# Reshaping a nanobody against FKBP10

A lone arginine stands out among the tyrosines and nonpolar side chains of one site on mouse FKBP10, a peptidyl-prolyl cis-trans isomerase. It offers a binder both a charge to pair with and a long side chain to lie against. This site, in an FKBP-type PPIase domain, was the target for a 119-residue nanobody. All structures and binding outcomes here were computed, not measured.

Target sequence: SDFVRYHYNGTLLDGTAFDNSYSRGGTYDTYIGSGWLIKGMDQGLLGMCPGEKRKIIIPPFLAYGEKGYGTVIPPQASLVFYVLLLDVH

Starting nanobody: QVQLVETGGGLVQPGGSLRLSCAASGFTFRFFDIGWARQVPGKGLEWVSRIILPNNIYYQDSVKGRFTISRDNAKSTVYLQMNSLKPEDTAVYYCAKSSIQQRPDKTLWGQGTQVTVSS

The two are predicted to dock like this:
């Protein structure tokens, strides 16, 4: 598994924003391919190179399904992540 | 080492108040969603309240208006102010660290603090 740093903007399919790394004040730093990320994100980041931008669309069964996430992600929502990968270690 | 340490539980009469604290260490606190869940006897864990960044706060319906969650990023601490306590609030309360991109089974839990509401 690789340790990555990336910027992201997350929205629902209708464009409603739920999160972004810039408002949190830094990159999201995590391991990929080791089961830490929701499945859709873990799969969607595979093969990205430093400097690459990618739009990742995640269906509910690869994200939060019927439960959602607090009040931010409703049940059965697809997620859209716009990712800028900064580096891989 | 990554840790969450809850304090402030105890025995209180119905109608009373408690303030729970959760001290966090070993990770960049401001970057993660933090919340409180409770273990109700005979049931699984249920979320009580969550602060989902940047400014979304969730409360379970049964605690709305009685409980208030807050966080102090400078102190790496999250609080749960519990007012108008009822016997039904009796549970072990756990602090939790999560992220919207992280799988639910990777949520980090503290050791828990017992809250008992009884005459």
């Amino acid at each position: 598994s690789d340790f990555v740093r990336y910027h992201y903007n997350g929205t629902l399919l209708d464009g409603t924003a739920f999160d972004n790394s810039y408002s949190r004040g830094g990159t999201y730093d995590t391991y990929i391919g080791s089961g830490w990320l929701i499945k859709g994100m873990d799969q969607g980041l595979l093969g990205m190179c430093p400097g690459e931008k990618r739009k990742i669309i995640i269906p509910p069964f690869l994200a939060y399904g019927e439960k959602g996430y607090g009040t931010v992600i409703p049940p059965q929502a697809s997620l859209v992540f716009y990712v800028l990968l900064l580096d891989v270690h | 080492q990554v840790q969450l340490v809850e304090t402030g539980g105890g025995l209180v009469q119905p109608g009373g108040s408690l303030r729970l604290s959760c001290a966090a260490s070993g990770f960049t606190f401001r970057f993660f969603d933090i919340g409180w869940a409770r273990q109700v006897p005979g049931k699984g864990l249920e979320w009580v309240s969550r602060i989902i960044l940047p400014n979304n706060i969730y409360y379970q319906d049964s605690v709305k208006g009685r409980f208030t969650i807050s966080r102090d990023n400078a102190k790496s601490t999250v609080y749960l102010q519990m007012n108008s306590l009822k016997p039904e609030d009796t549970a072990v309360y756990y602090c939790a660290k999560s992220s919207i991109q992280q799988r639910p089974d990777k949520t980090l839990w503290g050791q828990g603090t017992q809250v008992t509401v009884s005459s």

Residues are numbered sequentially along each chain, not by an antibody scheme. In the starting model, the binder's CDR1 loop met target R24, T27 and Y28, while CDR2 lay along target Y69, T71 and V72. CDR3 reached an aromatic cluster formed by target Y6, Y8, Y28 and F81. Each round made replacements in the baseline, the best nanobody so far.

## Round 1: Q101Y and P104V

Q101Y and P104V, both in CDR3, were expected to hurt binding. Binder Q101 had hydrogen-bonded to target Y6 within the aromatic cluster and paired backbones with target I38, while P104 rested on target Y64. The variant had no reliable pose, so crowding by the larger tyrosine is only an inference. The baseline stayed.

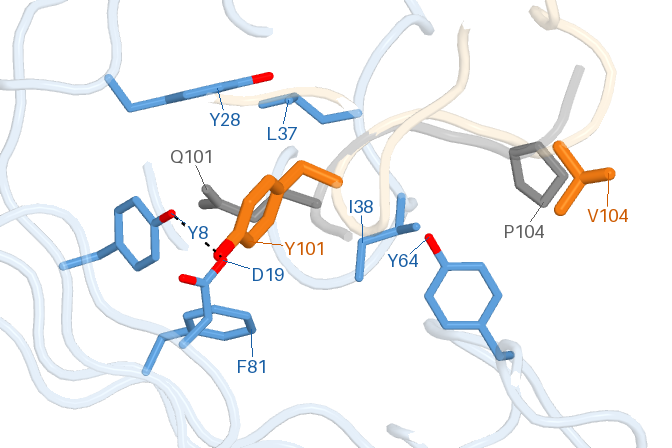
Q101Y and P104V near target Y8, Y28, Y64 and F81, with old side chains gray, new ones orange and target residues blue. Throughout, dashed lines are the polar contacts of just the one model drawn; some don't hold up in repeat predictions, and the text doesn't count them.

## Round 2: Q101L and K106F

Pairing Q101L with K106F was also expected to hurt, and neither was kept. Leucine cannot make glutamine's side-chain hydrogen bond to target Y6, and phenylalanine replaced a CDR3 lysine that had leaned on target W36. With no dependable model of the complex, either could have been responsible.

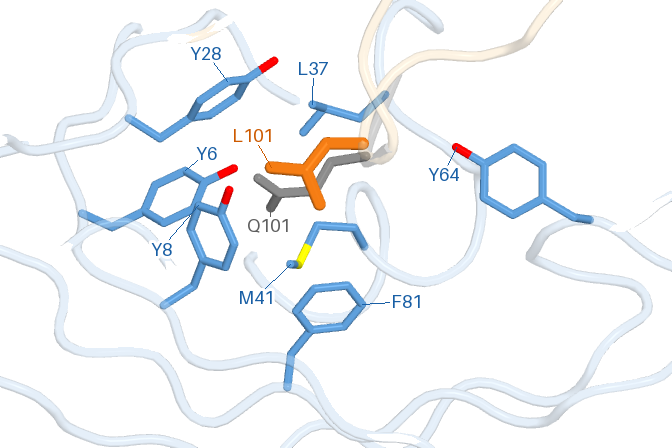
Q101L among target Y6, Y8, Y28 and F81.

## Round 3: I52L and L53M

The CDR2 replacements I52L and L53M were expected to make little difference, so the baseline stood. Binder L52 still touched target Y69 and V72 and added a backbone hydrogen bond to target R24, while M53 traded R24 for target D19. Binder N56 lost target V72, and binder R71 came near the like-charged R24, possibly offsetting any gain.

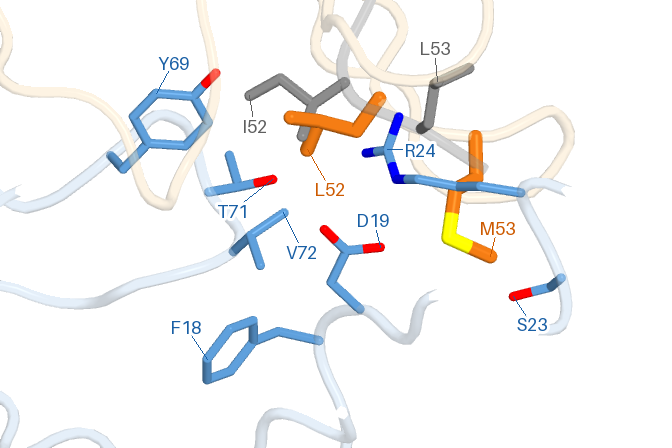
I52L and L53M beside target D19, R24, Y69 and V72.

## Round 4: R30F, N56E and Q101H

Together, R30F, N56E and Q101H were predicted to hurt and were dropped. Binder R30 had only grazed target R24 and G25, and N56 had touched target V72. Histidine can form hydrogen bonds, but its rigid ring may not reach target Y6 as glutamine did. The variant's placement was too uncertain to check.

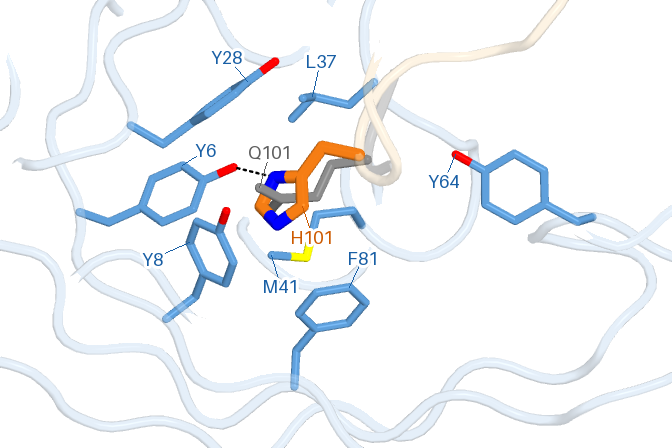
Q101H with target Y6, Y8, Y28 and F81.

## Round 5: L53V, Y58I and S98G

L53V, Y58I and S98G were expected to hurt, leaving the baseline in place. Each shrank an interface side chain: binder L53 had met target R24, Y58 had met target T71, and S98 had hydrogen-bonded to target Y69. No clear pose emerged, perhaps because too much was trimmed at once.

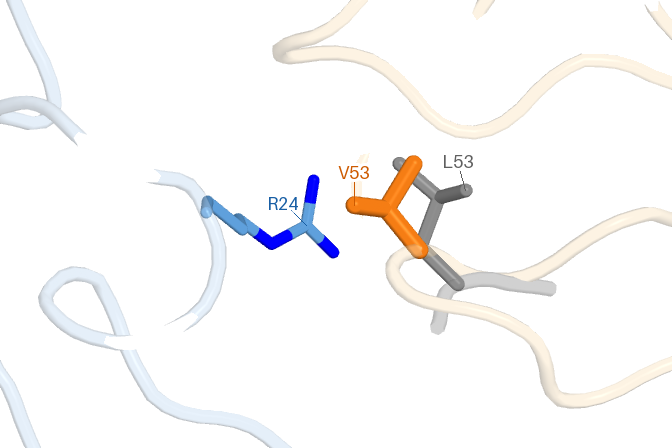
L53V next to target R24.

## Round 6: R50L and Q101D

The prediction for R50L with Q101D was that they would hurt. Binder R50, in CDR2, had rested against target Y69. Aspartate at 101 is shorter than glutamine and would bring a negative charge among the target's aromatic rings, a plausible cost. The variant could not be placed reliably and was set aside.

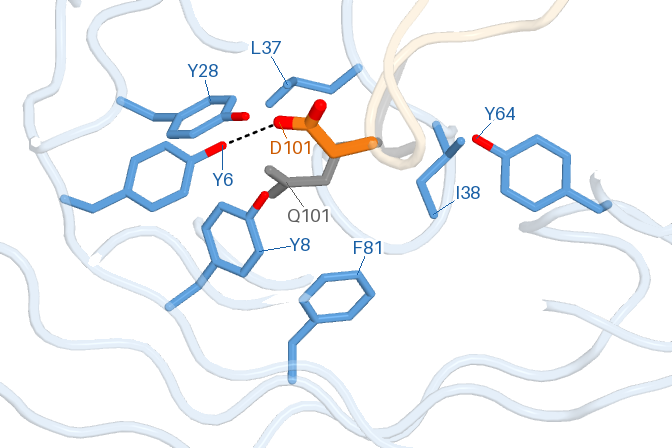
Q101D amid target Y6, Y8, Y28 and F81.

## Round 7: R50K, N56T and I100L

R50K, N56T and I100L were expected to hurt and were not retained. Binder I100 had fitted against target F18, D19, Y69 and I73, while R50 and N56 touched target Y69 and V72, respectively. All three replacements were chemically mild, and the old contacts do not explain why the pose became uncertain.

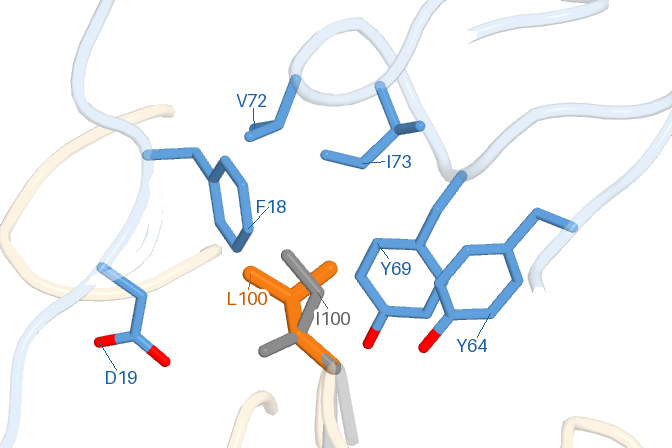
I100L near target F18, D19, Y69 and I73.

## Round 8: F32L, L53I and R103E

Combining F32L, L53I and R103E was predicted to hurt, so nothing changed in the baseline. Binder F32 had brushed target R24, which L53 contacted more fully. Binder R103 had lain along target G35 and L37, its backbone bonded to that of target W36. Reversing its charge was the most drastic change, but without a trustworthy pose the cause remained open.

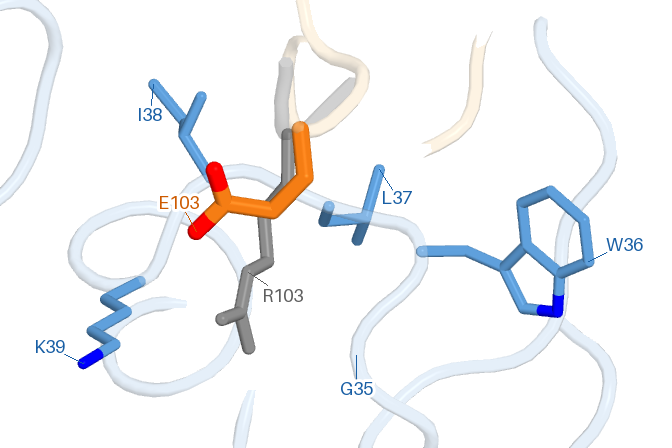
R103E alongside target G35, W36 and L37.

## Round 9: R50H, I52V and Q101Y

R50H, I52V and Q101Y were expected to hurt and were discarded. Binder R50 and I52 had both touched target Y69, and their replacements had less reach. As in round 1, a variant with tyrosine at 101 lacked a convincing pose, which fits crowding in the aromatic cluster without proving it.

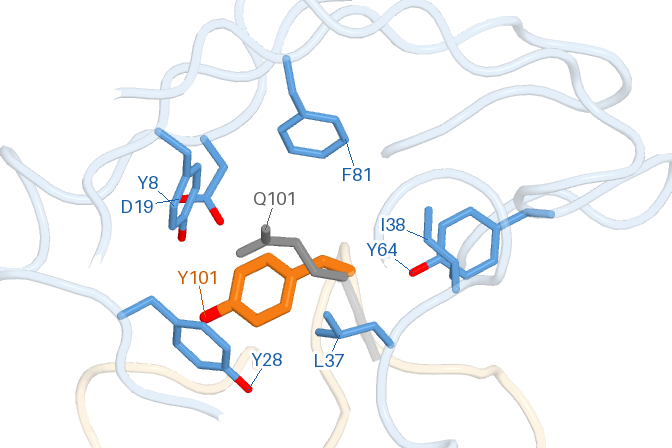
Q101Y with target Y8, Y28, I38 and F81.

## Round 10: R30Y, R50V and N56Y

R30Y, R50V and N56Y were expected to leave binding about the same and were not adopted. Binder Y30 lay against target R24 with a backbone hydrogen bond. Binder Y56 left target V72 for A17, F18 and D19, and hydrogen-bonded to target N20. However, binder V50 and I52 no longer met target Y69, and binder D33 approached the like-charged target D19. The gains and losses may have cancelled.

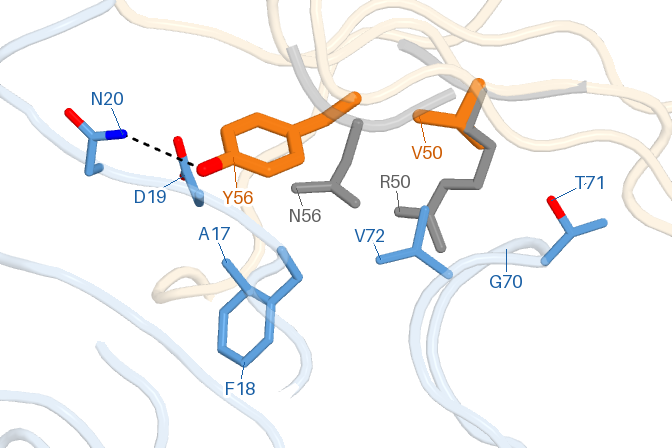
N56Y and R50V near target F18, D19, N20 and V72, with the old binder laid onto the new pose.

## Round 11: I52L and S98Y

No real change was expected from I52L with S98Y, and the baseline held. Binder Y98 set its ring against target Y69 in place of serine's hydrogen bond, while L52 left target Y69 and V72 and only skimmed D19 and R24. Binder D33 lost its hold on Y69 as binder P104 gained one, suggesting a reshuffle with no net benefit.

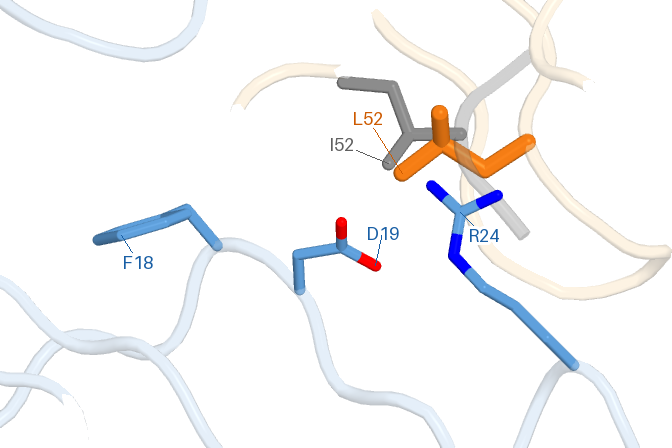
I52L near target F18, D19 and R24, with the old binder superimposed on the new pose.

## Round 12: S98G, I100H and R103M

The CDR3 set S98G, I100H and R103M was predicted to hurt and went no further. It removed the hydroxyl that had bonded to target Y69, put a polar ring where isoleucine had met target F18 and I73, and took away the charge beside target L37. No dependable pose was available to separate these effects.

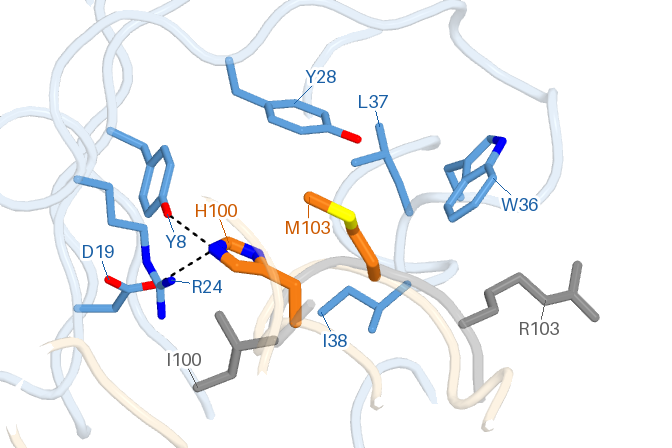
I100H and R103M with target D19, Y28, W36 and L37.

## Round 13: S98A and S99G

S98A and S99G were expected to help, and this variant became the baseline. Binder A98 exchanged a hydrogen bond to target Y69 for nonpolar contact with it. Binder G99 kept the backbone hydrogen bond to target Y64 and added one to Y69, while binder F31 gained contact with target Y8. Glycine's flexibility may have let CDR3 settle better, though neither replacement was tested alone.

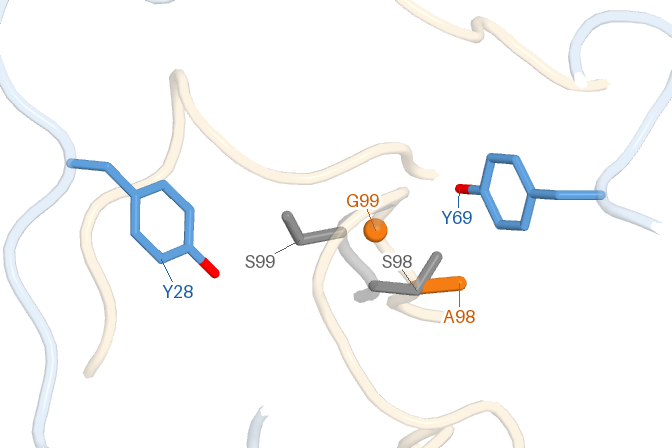
S99G and S98A beside target Y28 and Y69.

## Round 14: A98Y and Q101W

A98Y with Q101W was expected to hurt badly, and both were dropped. Binder A98 had touched target Y69, and Q101 had still bonded to target Y6. The variant had no credible pose. Since tyrosine at 98 was tolerated in round 11, the bulky tryptophan is the likelier cause, although the surrounding sequence differed.

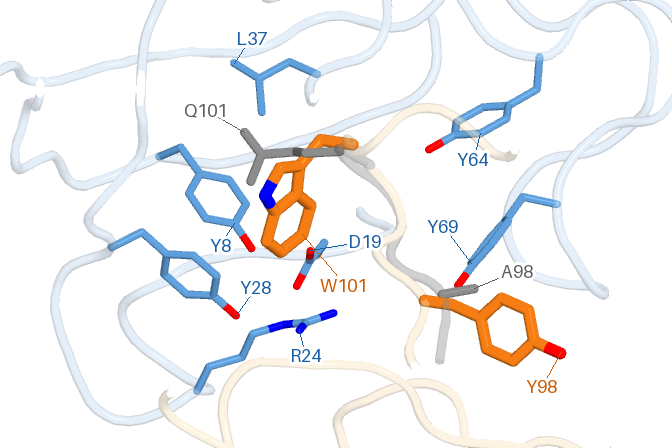
Q101W and A98Y among target Y8, Y28, Y64 and Y69.

## Round 15: I100H and Q101R

I100H and Q101R were predicted to hurt greatly, so the baseline remained. Histidine replaced a nonpolar side chain lying against target F18, D19 and Y69. Arginine would put extra length and a charge where neutral glutamine had met the aromatic cluster. Either might fit poorly, but the complex could not be modelled with confidence.

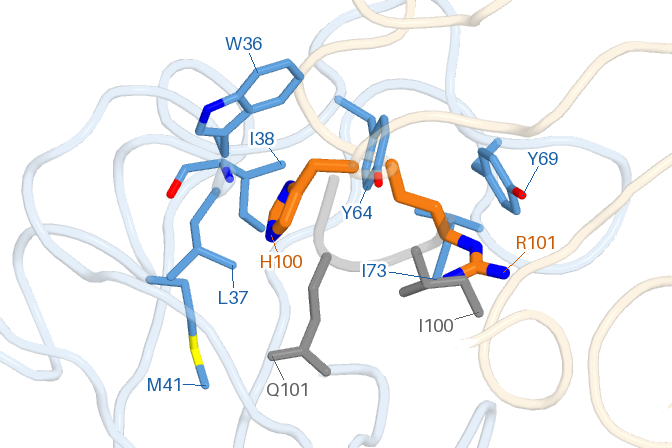
Q101R and I100H near target W36, I38, Y64 and Y69, with the variant laid onto the earlier design's pose.

## Round 16: F32Y, G99D and I100P

F32Y, G99D and I100P were expected to hurt severely and were rejected. Binder F32 had made only glancing contact with target R24 and Y28, but the backbones of G99 and I100 had both bonded to target Y64. Losing glycine and adding proline restricts a loop's shapes, which may be why no reliable pose appeared.

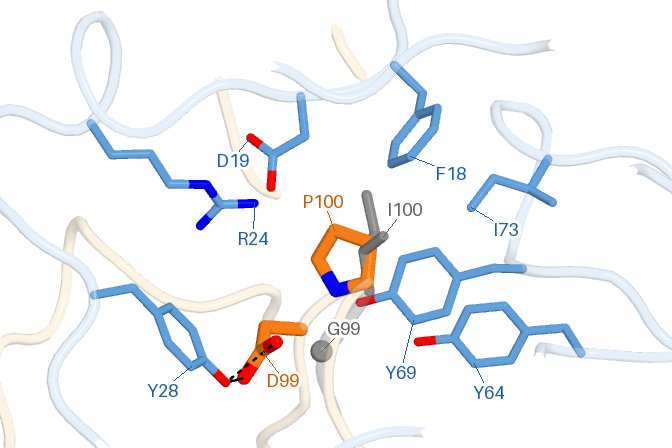
I100P and G99D near target D19, Y28, Y64 and Y69.

## Round 17: G99D, I100P and R103P

G99D, I100P and R103P were likewise expected to hurt a great deal, and none was carried forward. The old binder residues had all made backbone hydrogen bonds: G99 to target Y64 and Y69, I100 to Y64, and R103 to target W36. Added charge or stiffness could have disturbed that network, though the new pose was too doubtful to say.

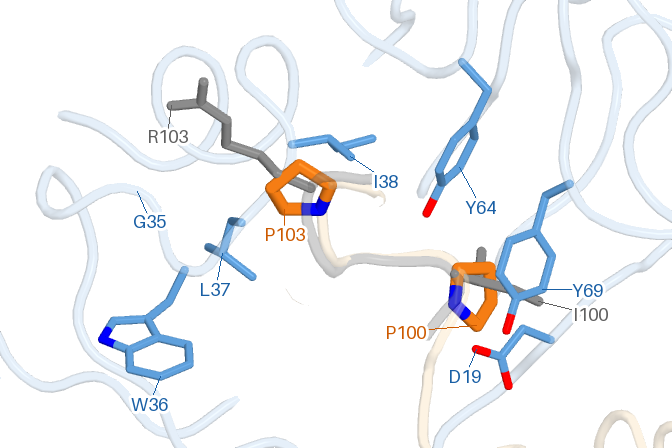
I100P and R103P with target G35, W36, L37 and Y64.

## Round 18: G99D and Q101H

The pair G99D and Q101H was predicted to hurt sharply, leaving the baseline unchanged. It altered binder residues that had bonded to target Y64, Y69 and Y6, and gave no well-defined pose. Every variant with D99 had fared much worse, suggesting little tolerance for its size or charge, although it never appeared alone.

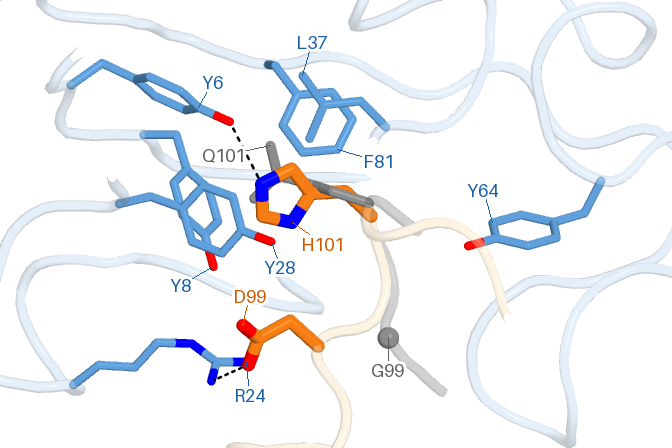
Q101H and G99D among target Y6, Y8, Y28 and Y64.

## Round 19: F31Y, I100P and R103P

F31Y, I100P and R103P were expected to help greatly, making this the new baseline. In CDR1, Y31 kept phenylalanine's contact with target R24, T27 and Y28 and added hydrogen bonds to the backbone of target G26, T27 and Y28, which its hydroxyl made possible.

Binder P100 left target F18, D19 and Y69 for R24 and Y28, and its backbone hydrogen bond switched from target Y64 to Y28. Proline rings often sit well against aromatic ones. Binder P103 retained only target L37, and G99 lost its backbone hydrogen bonds.

Both prolines had appeared in round 17, so the contrast points to gaining Y31, keeping G99, or both. No replacement can take sole credit.

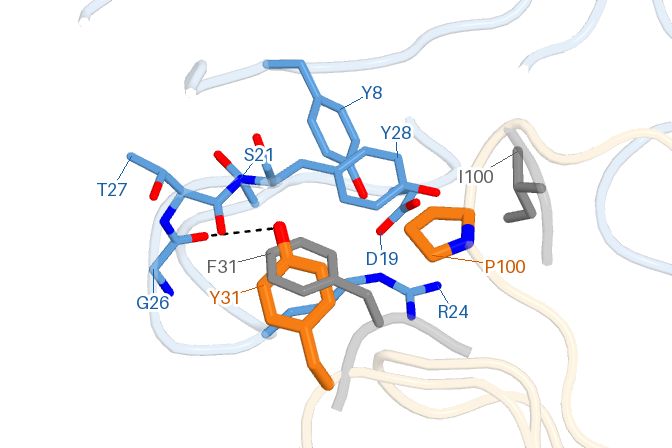
F31Y and I100P beside target R24, G26, T27 and Y28.

## The resulting nanobody

The best design came from round 19 and carried F31Y, S98A, S99G, I100P and R103P. It was predicted to bind far better than the start, with a confidently modelled interface.

Final sequence: QVQLVETGGGLVQPGGSLRLSCAASGFTFRYFDIGWARQVPGKGLEWVSRIILPNNIYYQDSVKGRFTISRDNAKSTVYLQMNSLKPEDTAVYYCAKAGPQQPPDKTLWGQGTQVTVSS

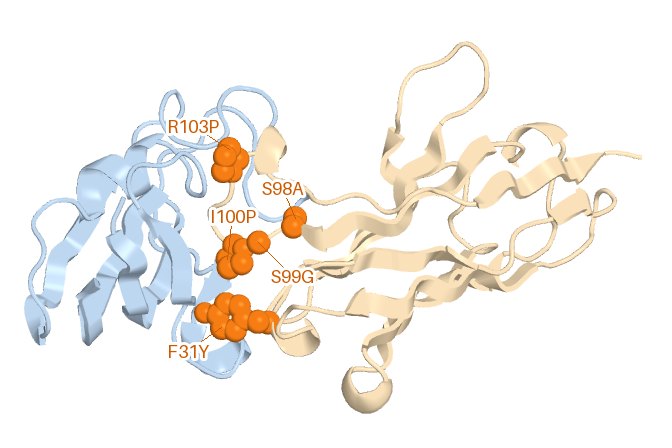
The whole final complex, with the target pale blue, the binder pale orange and side chains that differ from the start as orange spheres.

## What this target wants from a binder

The predictions favor glutamine at binder position 101, where a slim, neutral side chain can hydrogen-bond to target Y6 among Y8, Y28 and F81. Around target R24, they favor a tyrosine at binder 31 to bond with the nearby target backbone, and an aspartate at 33 to form a salt bridge with R24 and a hydrogen bond to target Y69.

In CDR3, the favored combination was small residues at 98 and 99 with prolines at 100 and 103, the prolines succeeding only alongside Y31 and G99. Binder Q102 and K106 covered target W36. In CDR2, nonpolar I52 and L53 met target Y69, V72 and R24, while N56 and Y58 met target T71. No variant that changed this loop brought a predicted gain.

The predictions argue against aspartate at binder 99, and against aromatic, charged or purely nonpolar replacements at 101. Those always came with other changes, so they are consistent warnings rather than isolated effects.